The starting design was a helical minibinder of 85 residues, and the model could not place it on its target with any confidence. That target was the bacterial UPF0178 protein GSU0171.

Target sequence: MKIWIDADACPRAVKEILFRASTRLRVPLCLVANRSLAKHAGPLVESVVVADGFDVADDYIAEHAAPTDLVVTADVPLAARIVAKGGVALDPRGELYSEESIGERLAMRDLLSELRDTGMIQGGGPAPFSMSDRNRFASALDSLLHRMLRR

Starting binder sequence: SERVDRLLEEVYDRFMDVYDKGESLEYVREFLKEELRKLGLEELEEFREMVRKLLSEATYIDNIHAFGFILEIAEEVIEEKRRAQ

The predicted pose of the binder on its target:
Amino acid sequence: MKIWIDADACPRAVKEILFRASTRLRVPLCLVANRSLAKHAGPLVESVVVADGFDVADDYIAEHAAPTDLVVTADVPLAARIVAKGGVALDPRGELYSEESIGERLAMRDLLSELRDTGMIQGGGPAPFSMSDRNRFASALDSLLHRMLRR
Amino acid sequence: SERVDRLLEEVYDRFMDVYDKGESLEYVREFLKEELRKLGLEELEEFREMVRKLLSEATYIDNIHAFGFILEIAEEVIEEKRRAQ
Repeated sequence: MKIWIDADACPRAVKEILFRASTRLRVPLCLVANRSLAKHAGPLVESVVVADGFDVADDYIAEHAAPTDLVVTADVPLAARIVAKGGVALDPRGELYSEESIGERLAMRDLLSELRDTGMIQGGGPAPFSMSDRNRFASALDSLLHRMLRR
Repeated sequence: SERVDRLLEEVYDRFMDVYDKGESLEYVREFLKEELRKLGLEELEEFREMVRKLLSEATYIDNIHAFGFILEIAEEVIEEKRRAQ
């Protein structure tokens, strides 16, 4: 079992939690990025350098992650690919992806895009990653990894 | 506030260095006390309430320990400032 992330898209706080979890639970962690990461946080942390470009890291993760692996991502299309092949995907804010939640997120994204195109709403990227988000992700990750490692 | 949010993030990270790097818990305590003393009572109460909320929501043991430690020190500094009035 291995944990996968797009390290360029992943919040720093989430990466730090993953480094601690990798060390404590002896779980390999694969960081996919368009440049080598100079600071690895543990002996089981590996770095995969991929070409710069749209979806290059996501395509690599989707191709190489096994169904027994965990993918941590905020990217709904990547999560959909992982779940479709029986894999496990976790949101950086602590929510486990399911086929239902993926459908709901994609529908909301389409609605918000339509509202922005019509001028009914404006902005807005996701809220800043808070300590509450950090707390919730740590709890969800810990519970999930213990479940996955009990095979 | 942004100042309070930044302090909480920094203290949390330094507490985790106790686990990750063998940092001294006494050093973290001294650091937090020093920084909290710089806050006025309003910001300090904001900090305490934020930590209380995080602790009440925490289910991961390391976070329970971190927020419990931080809360204890915040209470000490609040009491200290109230006595100085």

Every structure and binding effect described here came from computation, not from experiment.

## Variant 1: D13E

D13E, in the binder's first helix, came out behind the starting design in the prediction. Glutamate kept the negative charge but carried it one carbon farther out. Neither design had a reliable pose, so contacts could not explain the difference. The starting design remained the current lead.

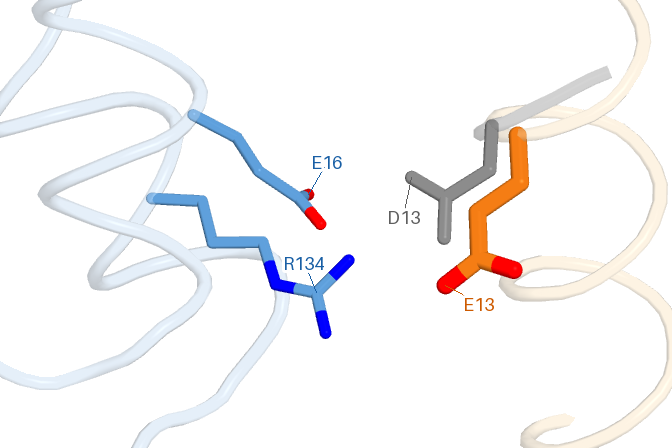
Binder change D13E, with the old side chain in gray, the new one in orange, and target residues E16 and R134 in blue. Throughout, dashed lines are the polar contacts of just the one model drawn; the text goes by what most predictions agree on, which may be fewer bonds.

## Variant 2: L54E

In the third helix, L54E was expected to hurt binding and was not kept. It put a charge where a hydrophobic side chain had been, which may have disturbed packing, but the binder's placement was uncertain both before and after.

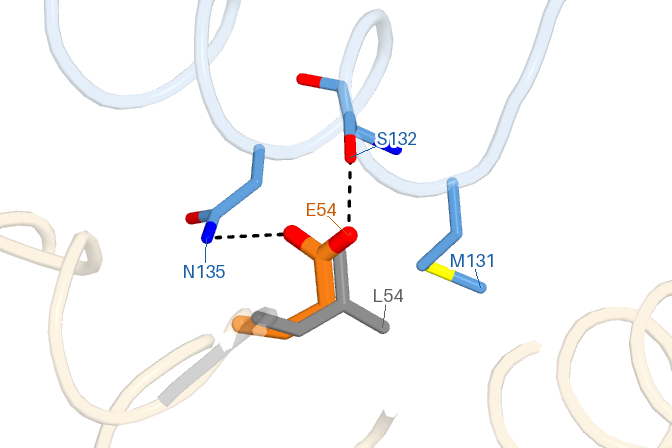
Binder change L54E beside target residues M131, S132 and N135.

## Variant 3: Y60F

Y60F, in the loop before the fourth helix, made the binder more likely to bind, by the model. A well-defined pose appeared, with binder F60 resting against target A138 and D142. The change removed only a hydroxyl group, which suggested that this spot suited an aromatic ring without a polar tip. This variant became the current lead.

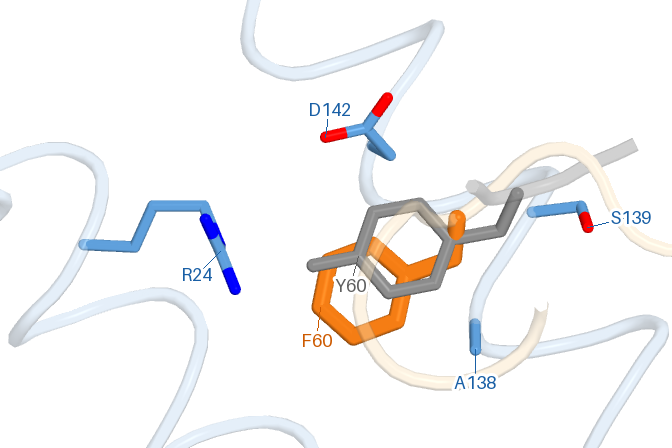
Binder change Y60F with target residues R24, A138, S139 and D142.

## Variant 4: D62A

D62A, in the fourth helix, fell far behind the current lead in the prediction. Binder D62 had formed a salt bridge with target R24. Alanine had no charge to offer the arginine, and the pose became uncertain, so that pairing probably helped to hold the binder in place.

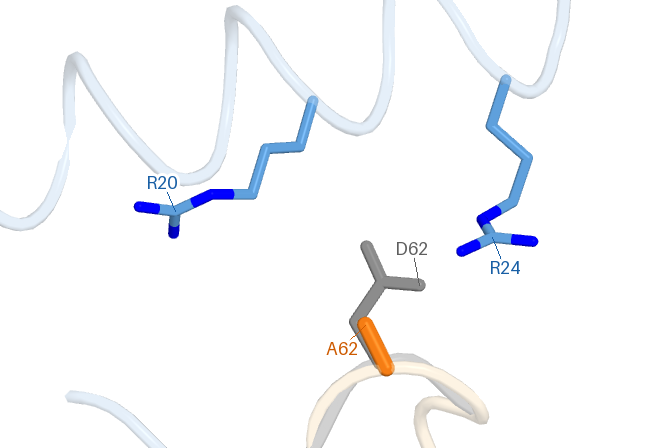
Binder change D62A, overlaid on the earlier pose, with target R20 and R24.

## Variant 5: L54S

The model rated L54S much less likely to bind. Binder L54 had lain against target M131, S132 and N135, with a backbone hydrogen bond to N135. Serine could in principle have made that bond too, yet no dependable pose remained. Together with L54E, this pointed to a need for hydrophobic bulk here.

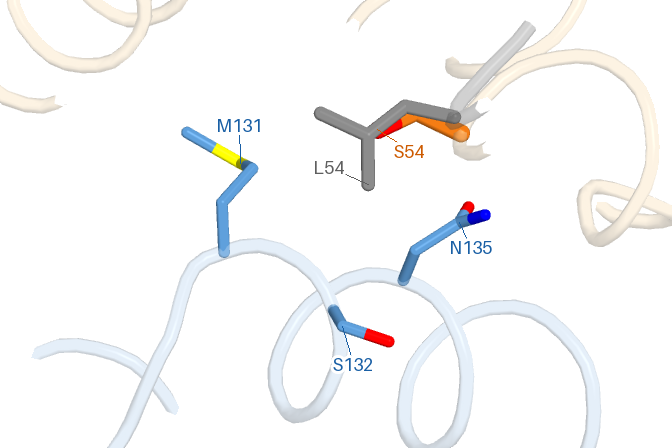
Binder change L54S facing target M131, S132 and N135.

## Variant 6: K21R

K21R, in the loop after the first helix, was expected to help a great deal. Neither lysine nor arginine made lasting contact with the target. The gains appeared elsewhere: binder E57 formed a backbone hydrogen bond to target S139, and binder F60 reached target R20.

Arginine kept the positive charge while offering more hydrogen-bond donors, so it may have steadied the binder's own structure, though the contacts did not reveal a mechanism. The current lead now carried K21R/Y60F.

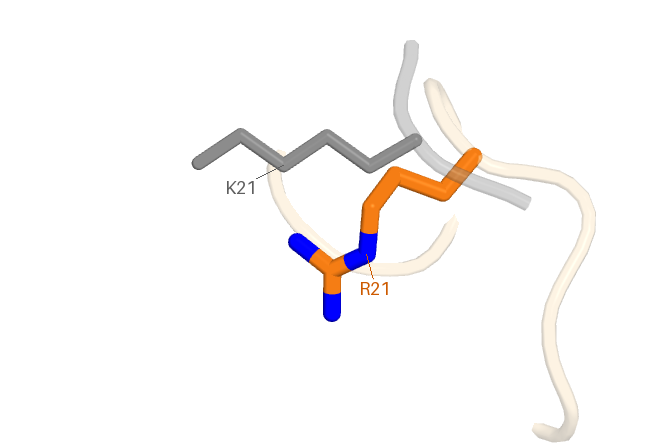
Binder change K21R, with no target residue near enough to be drawn.

## Variant 7: Y12F

With Y12F in the first helix, the design came out far behind in the prediction. Both rings lay against target M131, so the contacts left the loss unexplained. The hydroxyl may have served some role within the binder. The same substitution had been favored at position 60, a reminder that the worth of a change depends on its surroundings.

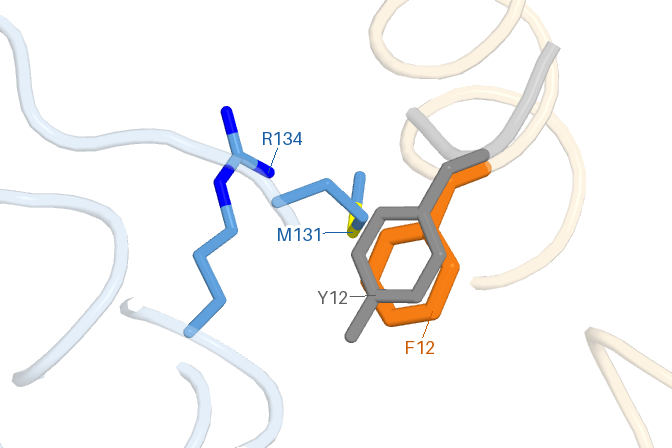
Binder change Y12F next to target M131 and R134.

## Variant 8: E9K

E9K, also in the first helix, was expected to hurt badly. Binder E9 had touched target M131 and formed a salt bridge with target R134. With lysine, the model no longer settled on a placement. Reversing the charge probably turned attraction to that arginine into repulsion.

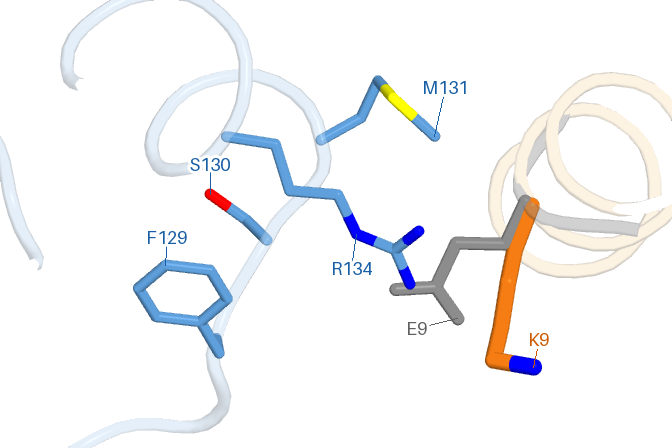
Binder change E9K, overlaid on the earlier pose, with target F129, S130, M131 and R134.

## Variant 9: D13Y

D13Y left the binder far less likely to bind, by the model. In the current lead, binder D13 also formed a salt bridge with target R134, whereas the bulky, neutral tyrosine gave no reliable pose. Since glutamate had fallen behind in the starting design, aspartate's short reach may have mattered along with its charge.

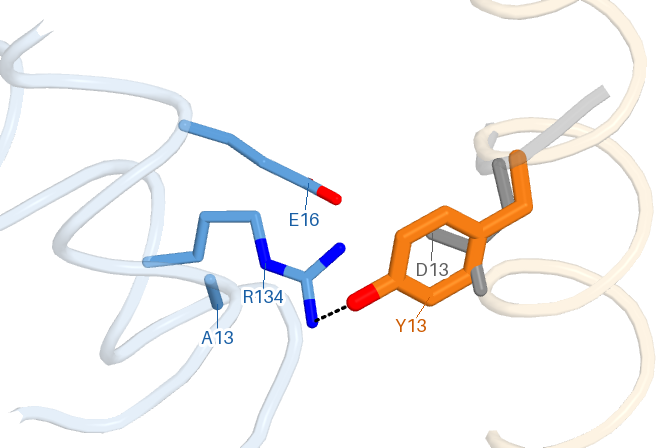
Binder change D13Y near target A13, E16 and R134.

## Variant 10: L54S

L54S, now tried in a binder carrying R21, again finished far behind in the prediction. Leucine had still been nestled against target M131, S132 and N135, and serine again left the pose uncertain. The benefit of R21 apparently could not make up for the lost packing.

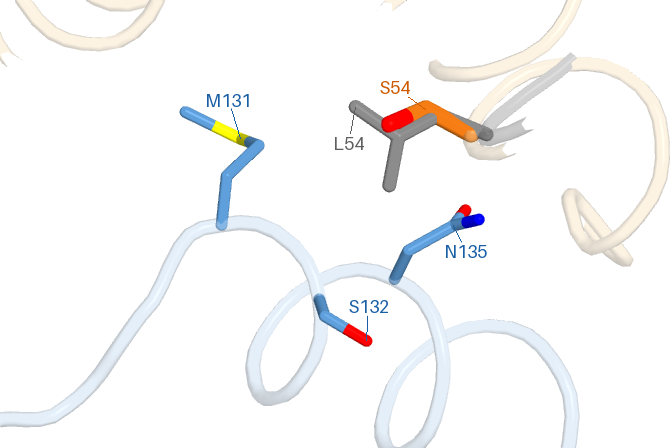
Binder change L54S, overlaid on the earlier pose, with target M131, S132 and N135.

## Variant 11: N63V

In the fourth helix, N63V was expected to hurt severely. Binder N63 had made a hydrogen bond to target N135, which valine's side chain could not do, and the variant had no clear placement. The lost bond was a likely cause, although branched valine also tends to sit poorly in helices.

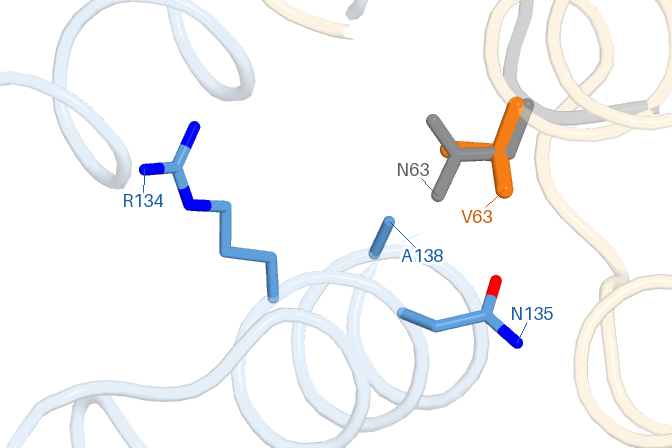
Binder change N63V, overlaid on the earlier pose, with target R134, N135 and A138.

## Variant 12: F60L

The prediction put F60L far behind the current lead. Binder F60 had been tucked between two helical stretches of the target, touching I17, R20, A21 and R24 on one and A138 and D142 on the other. Leucine gave no trustworthy pose. Hydrophobicity alone seemed insufficient, perhaps because a broad, flat ring was needed to span the gap.

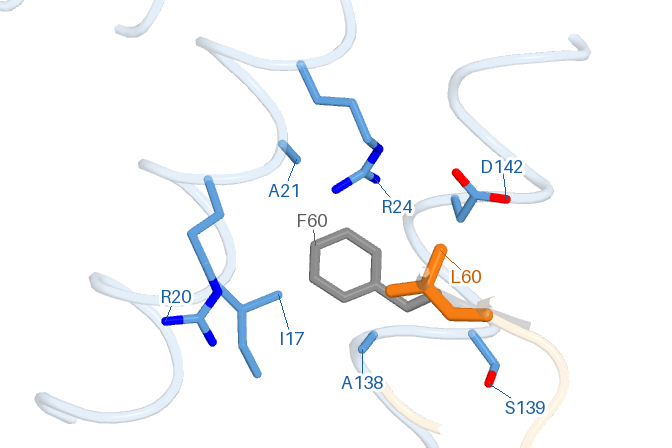
Binder change F60L among target I17, R20, A21, R24, A138, S139 and D142.

## Variant 13: V18P

V18P, in the loop after the first helix, came out ahead in the prediction. Valine had made no persistent contact, whereas proline leaned on target F19. Nearby, binder Y12 gained contact with target R134, binder M16 met target E16, and binder F15 formed a backbone hydrogen bond to target R20. In exchange, binder D20 lost its salt bridge with target R20, and binder L54 no longer packed against target S132 and N135.

Proline restricts the backbone and often stacks well on aromatic rings, and either property could have contributed. The change was carried into the current lead.

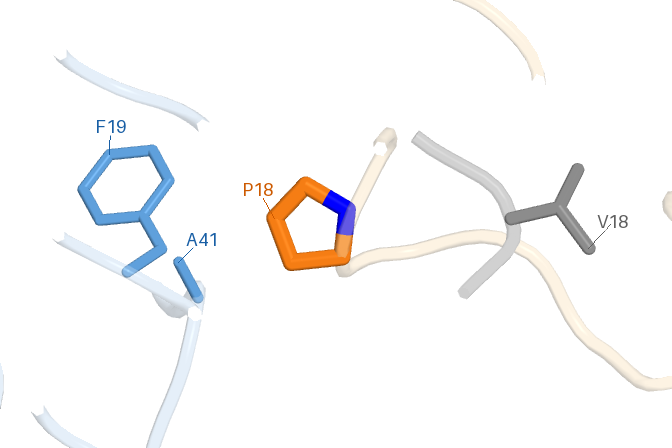
Binder change V18P, with the old binder overlaid on the new pose, beside target F19 and A41.

## Variant 14: I61D

At the start of the fourth helix, I61D made binding much less likely, by the model. Binder I61 had rested against target R24. An aspartate might seem a natural partner for arginine, but the pose became uncertain. Arginine also has a hydrocarbon stem, and packing against it may have been worth more than another charge beside binder D62.

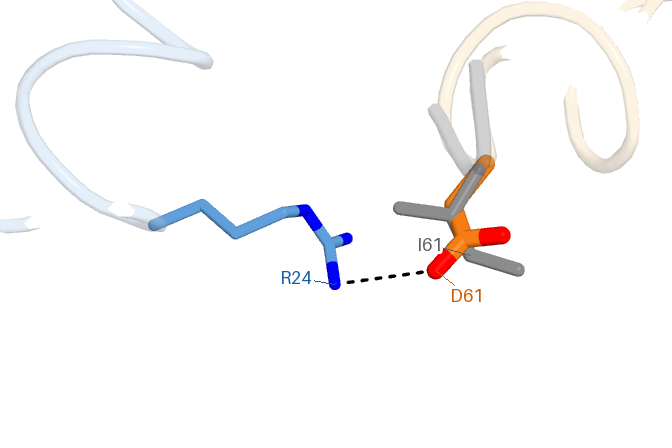
Binder change I61D next to target R24.

## Variant 15: F60S

F60S was expected to hurt greatly. The ring had touched target I17, R20, A21, A138 and D142, but serine reached only D142. The binder shifted, and its M16 lost contact with target I17 while its L54 lost the backbone hydrogen bond to target N135. These wider losses suggested that F60 anchored the whole interface.

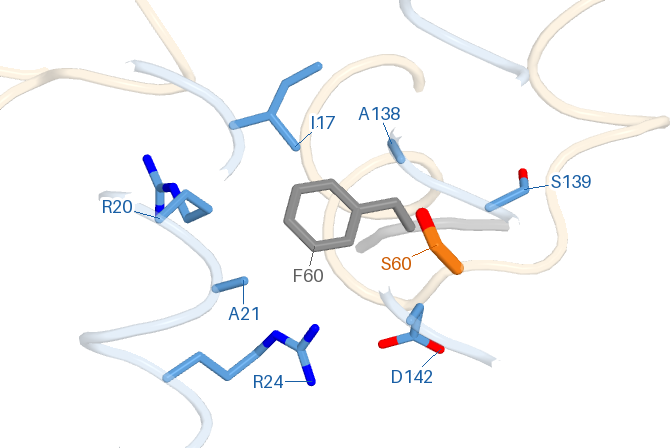
Binder change F60S among target I17, R20, A21, R24, A138, S139 and D142.

## Variant 16: F67Y

F67Y, in the fourth helix, landed far behind in the prediction. Binder F67 had pressed against target M131 and N135, and with tyrosine the model could not place the binder reliably. The added hydroxyl may have been crowded, or buried without a hydrogen-bond partner.

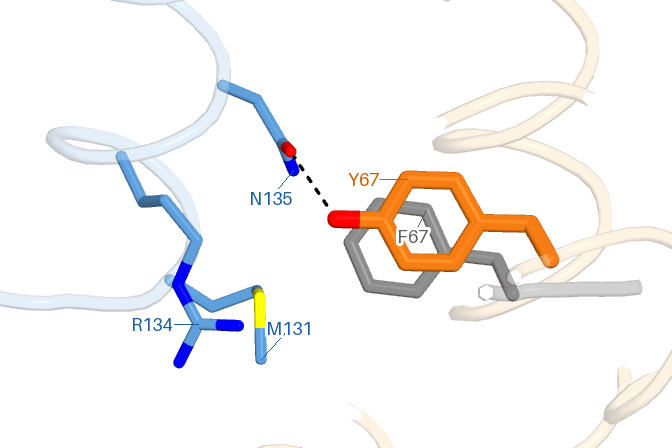
Binder change F67Y with target M131, R134 and N135.

## Variant 17: E57N

By the model, E57N in the third helix was far less likely to bind. Binder E57 had only grazed target N135 and S139, yet the variant had no settled pose. Such light contact did not account for so large a loss. The glutamate may have mattered for its charge, or because it favors a helix more than asparagine does.

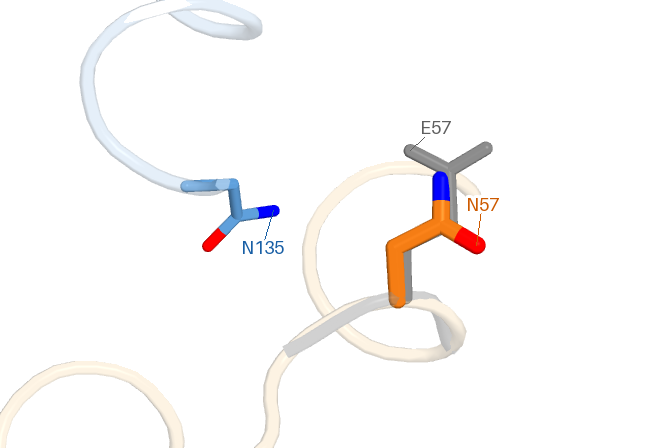
Binder change E57N, overlaid on the earlier pose, near target N135.

## Variant 18: P18A

P18A was expected to hurt, and proline stayed. Alanine made no lasting contact with target F19, and the contacts that binder Y12, F15 and M16 had gained with proline disappeared. Those that binder D20 and L54 had lost came back. Alanine thus behaved much like valine, supporting the inference that proline itself shaped the favored arrangement.

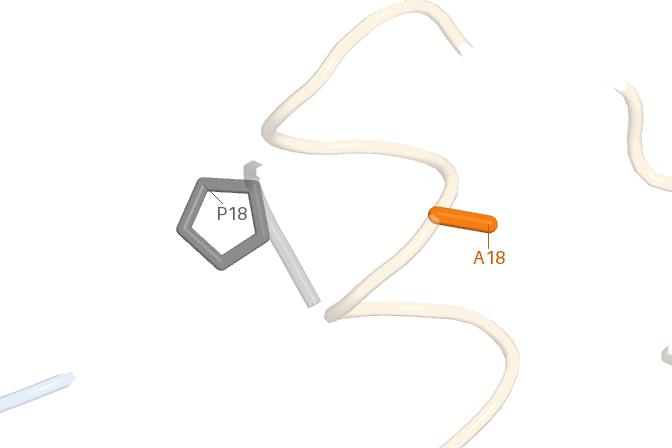
Binder change P18A, with the old binder overlaid on the new pose and no target residue near enough to be drawn.

## The resulting design

The best design carried V18P/K21R/Y60F and came out far ahead of the start in the prediction, with a confidently modelled interface.

Final binder sequence: SERVDRLLEEVYDRFMDPYDRGESLEYVREFLKEELRKLGLEELEEFREMVRKLLSEATFIDNIHAFGFILEIAEEVIEEKRRAQ

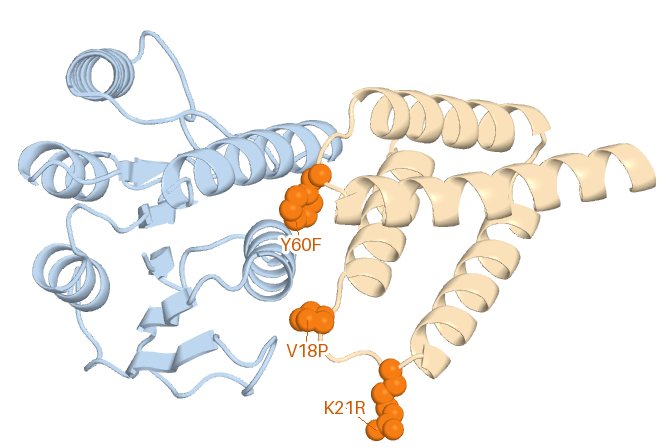
The whole complex, with the target in pale blue, the binder in pale orange, and the V18P/K21R/Y60F side chains as orange spheres.

For this target, the predictions favored a phenylalanine at binder position 60, set among target I17, R20, A21, A138 and D142. Tyrosine, leucine and serine all did worse there. A second packing site centered on target M131, which met binder L8, E9, Y12, L54 and F67. Here the model preferred hydrophobic leucine at 54, tyrosine at 12 and phenylalanine at 67.

Around these sites, it favored acidic side chains facing the target's arginines: binder D13 and E9 near target R134, although only D13 kept its salt bridge in the final pose, and binder D62 against target R20 and R24. It also preferred hydrophobic I61 on the binder against target R24, and binder N63 as a hydrogen-bond partner for target N135. In the binder's first loop, it favored proline at 18, against target F19, and arginine at 21, whose benefit seemed indirect.

The predictions argued against removing or reversing those acidic charges, putting polar side chains at binder positions 54, 60 or 61, and treating phenylalanine and tyrosine as interchangeable. They also warned against assuming that a binder residue with little target contact, such as E57, was free to change.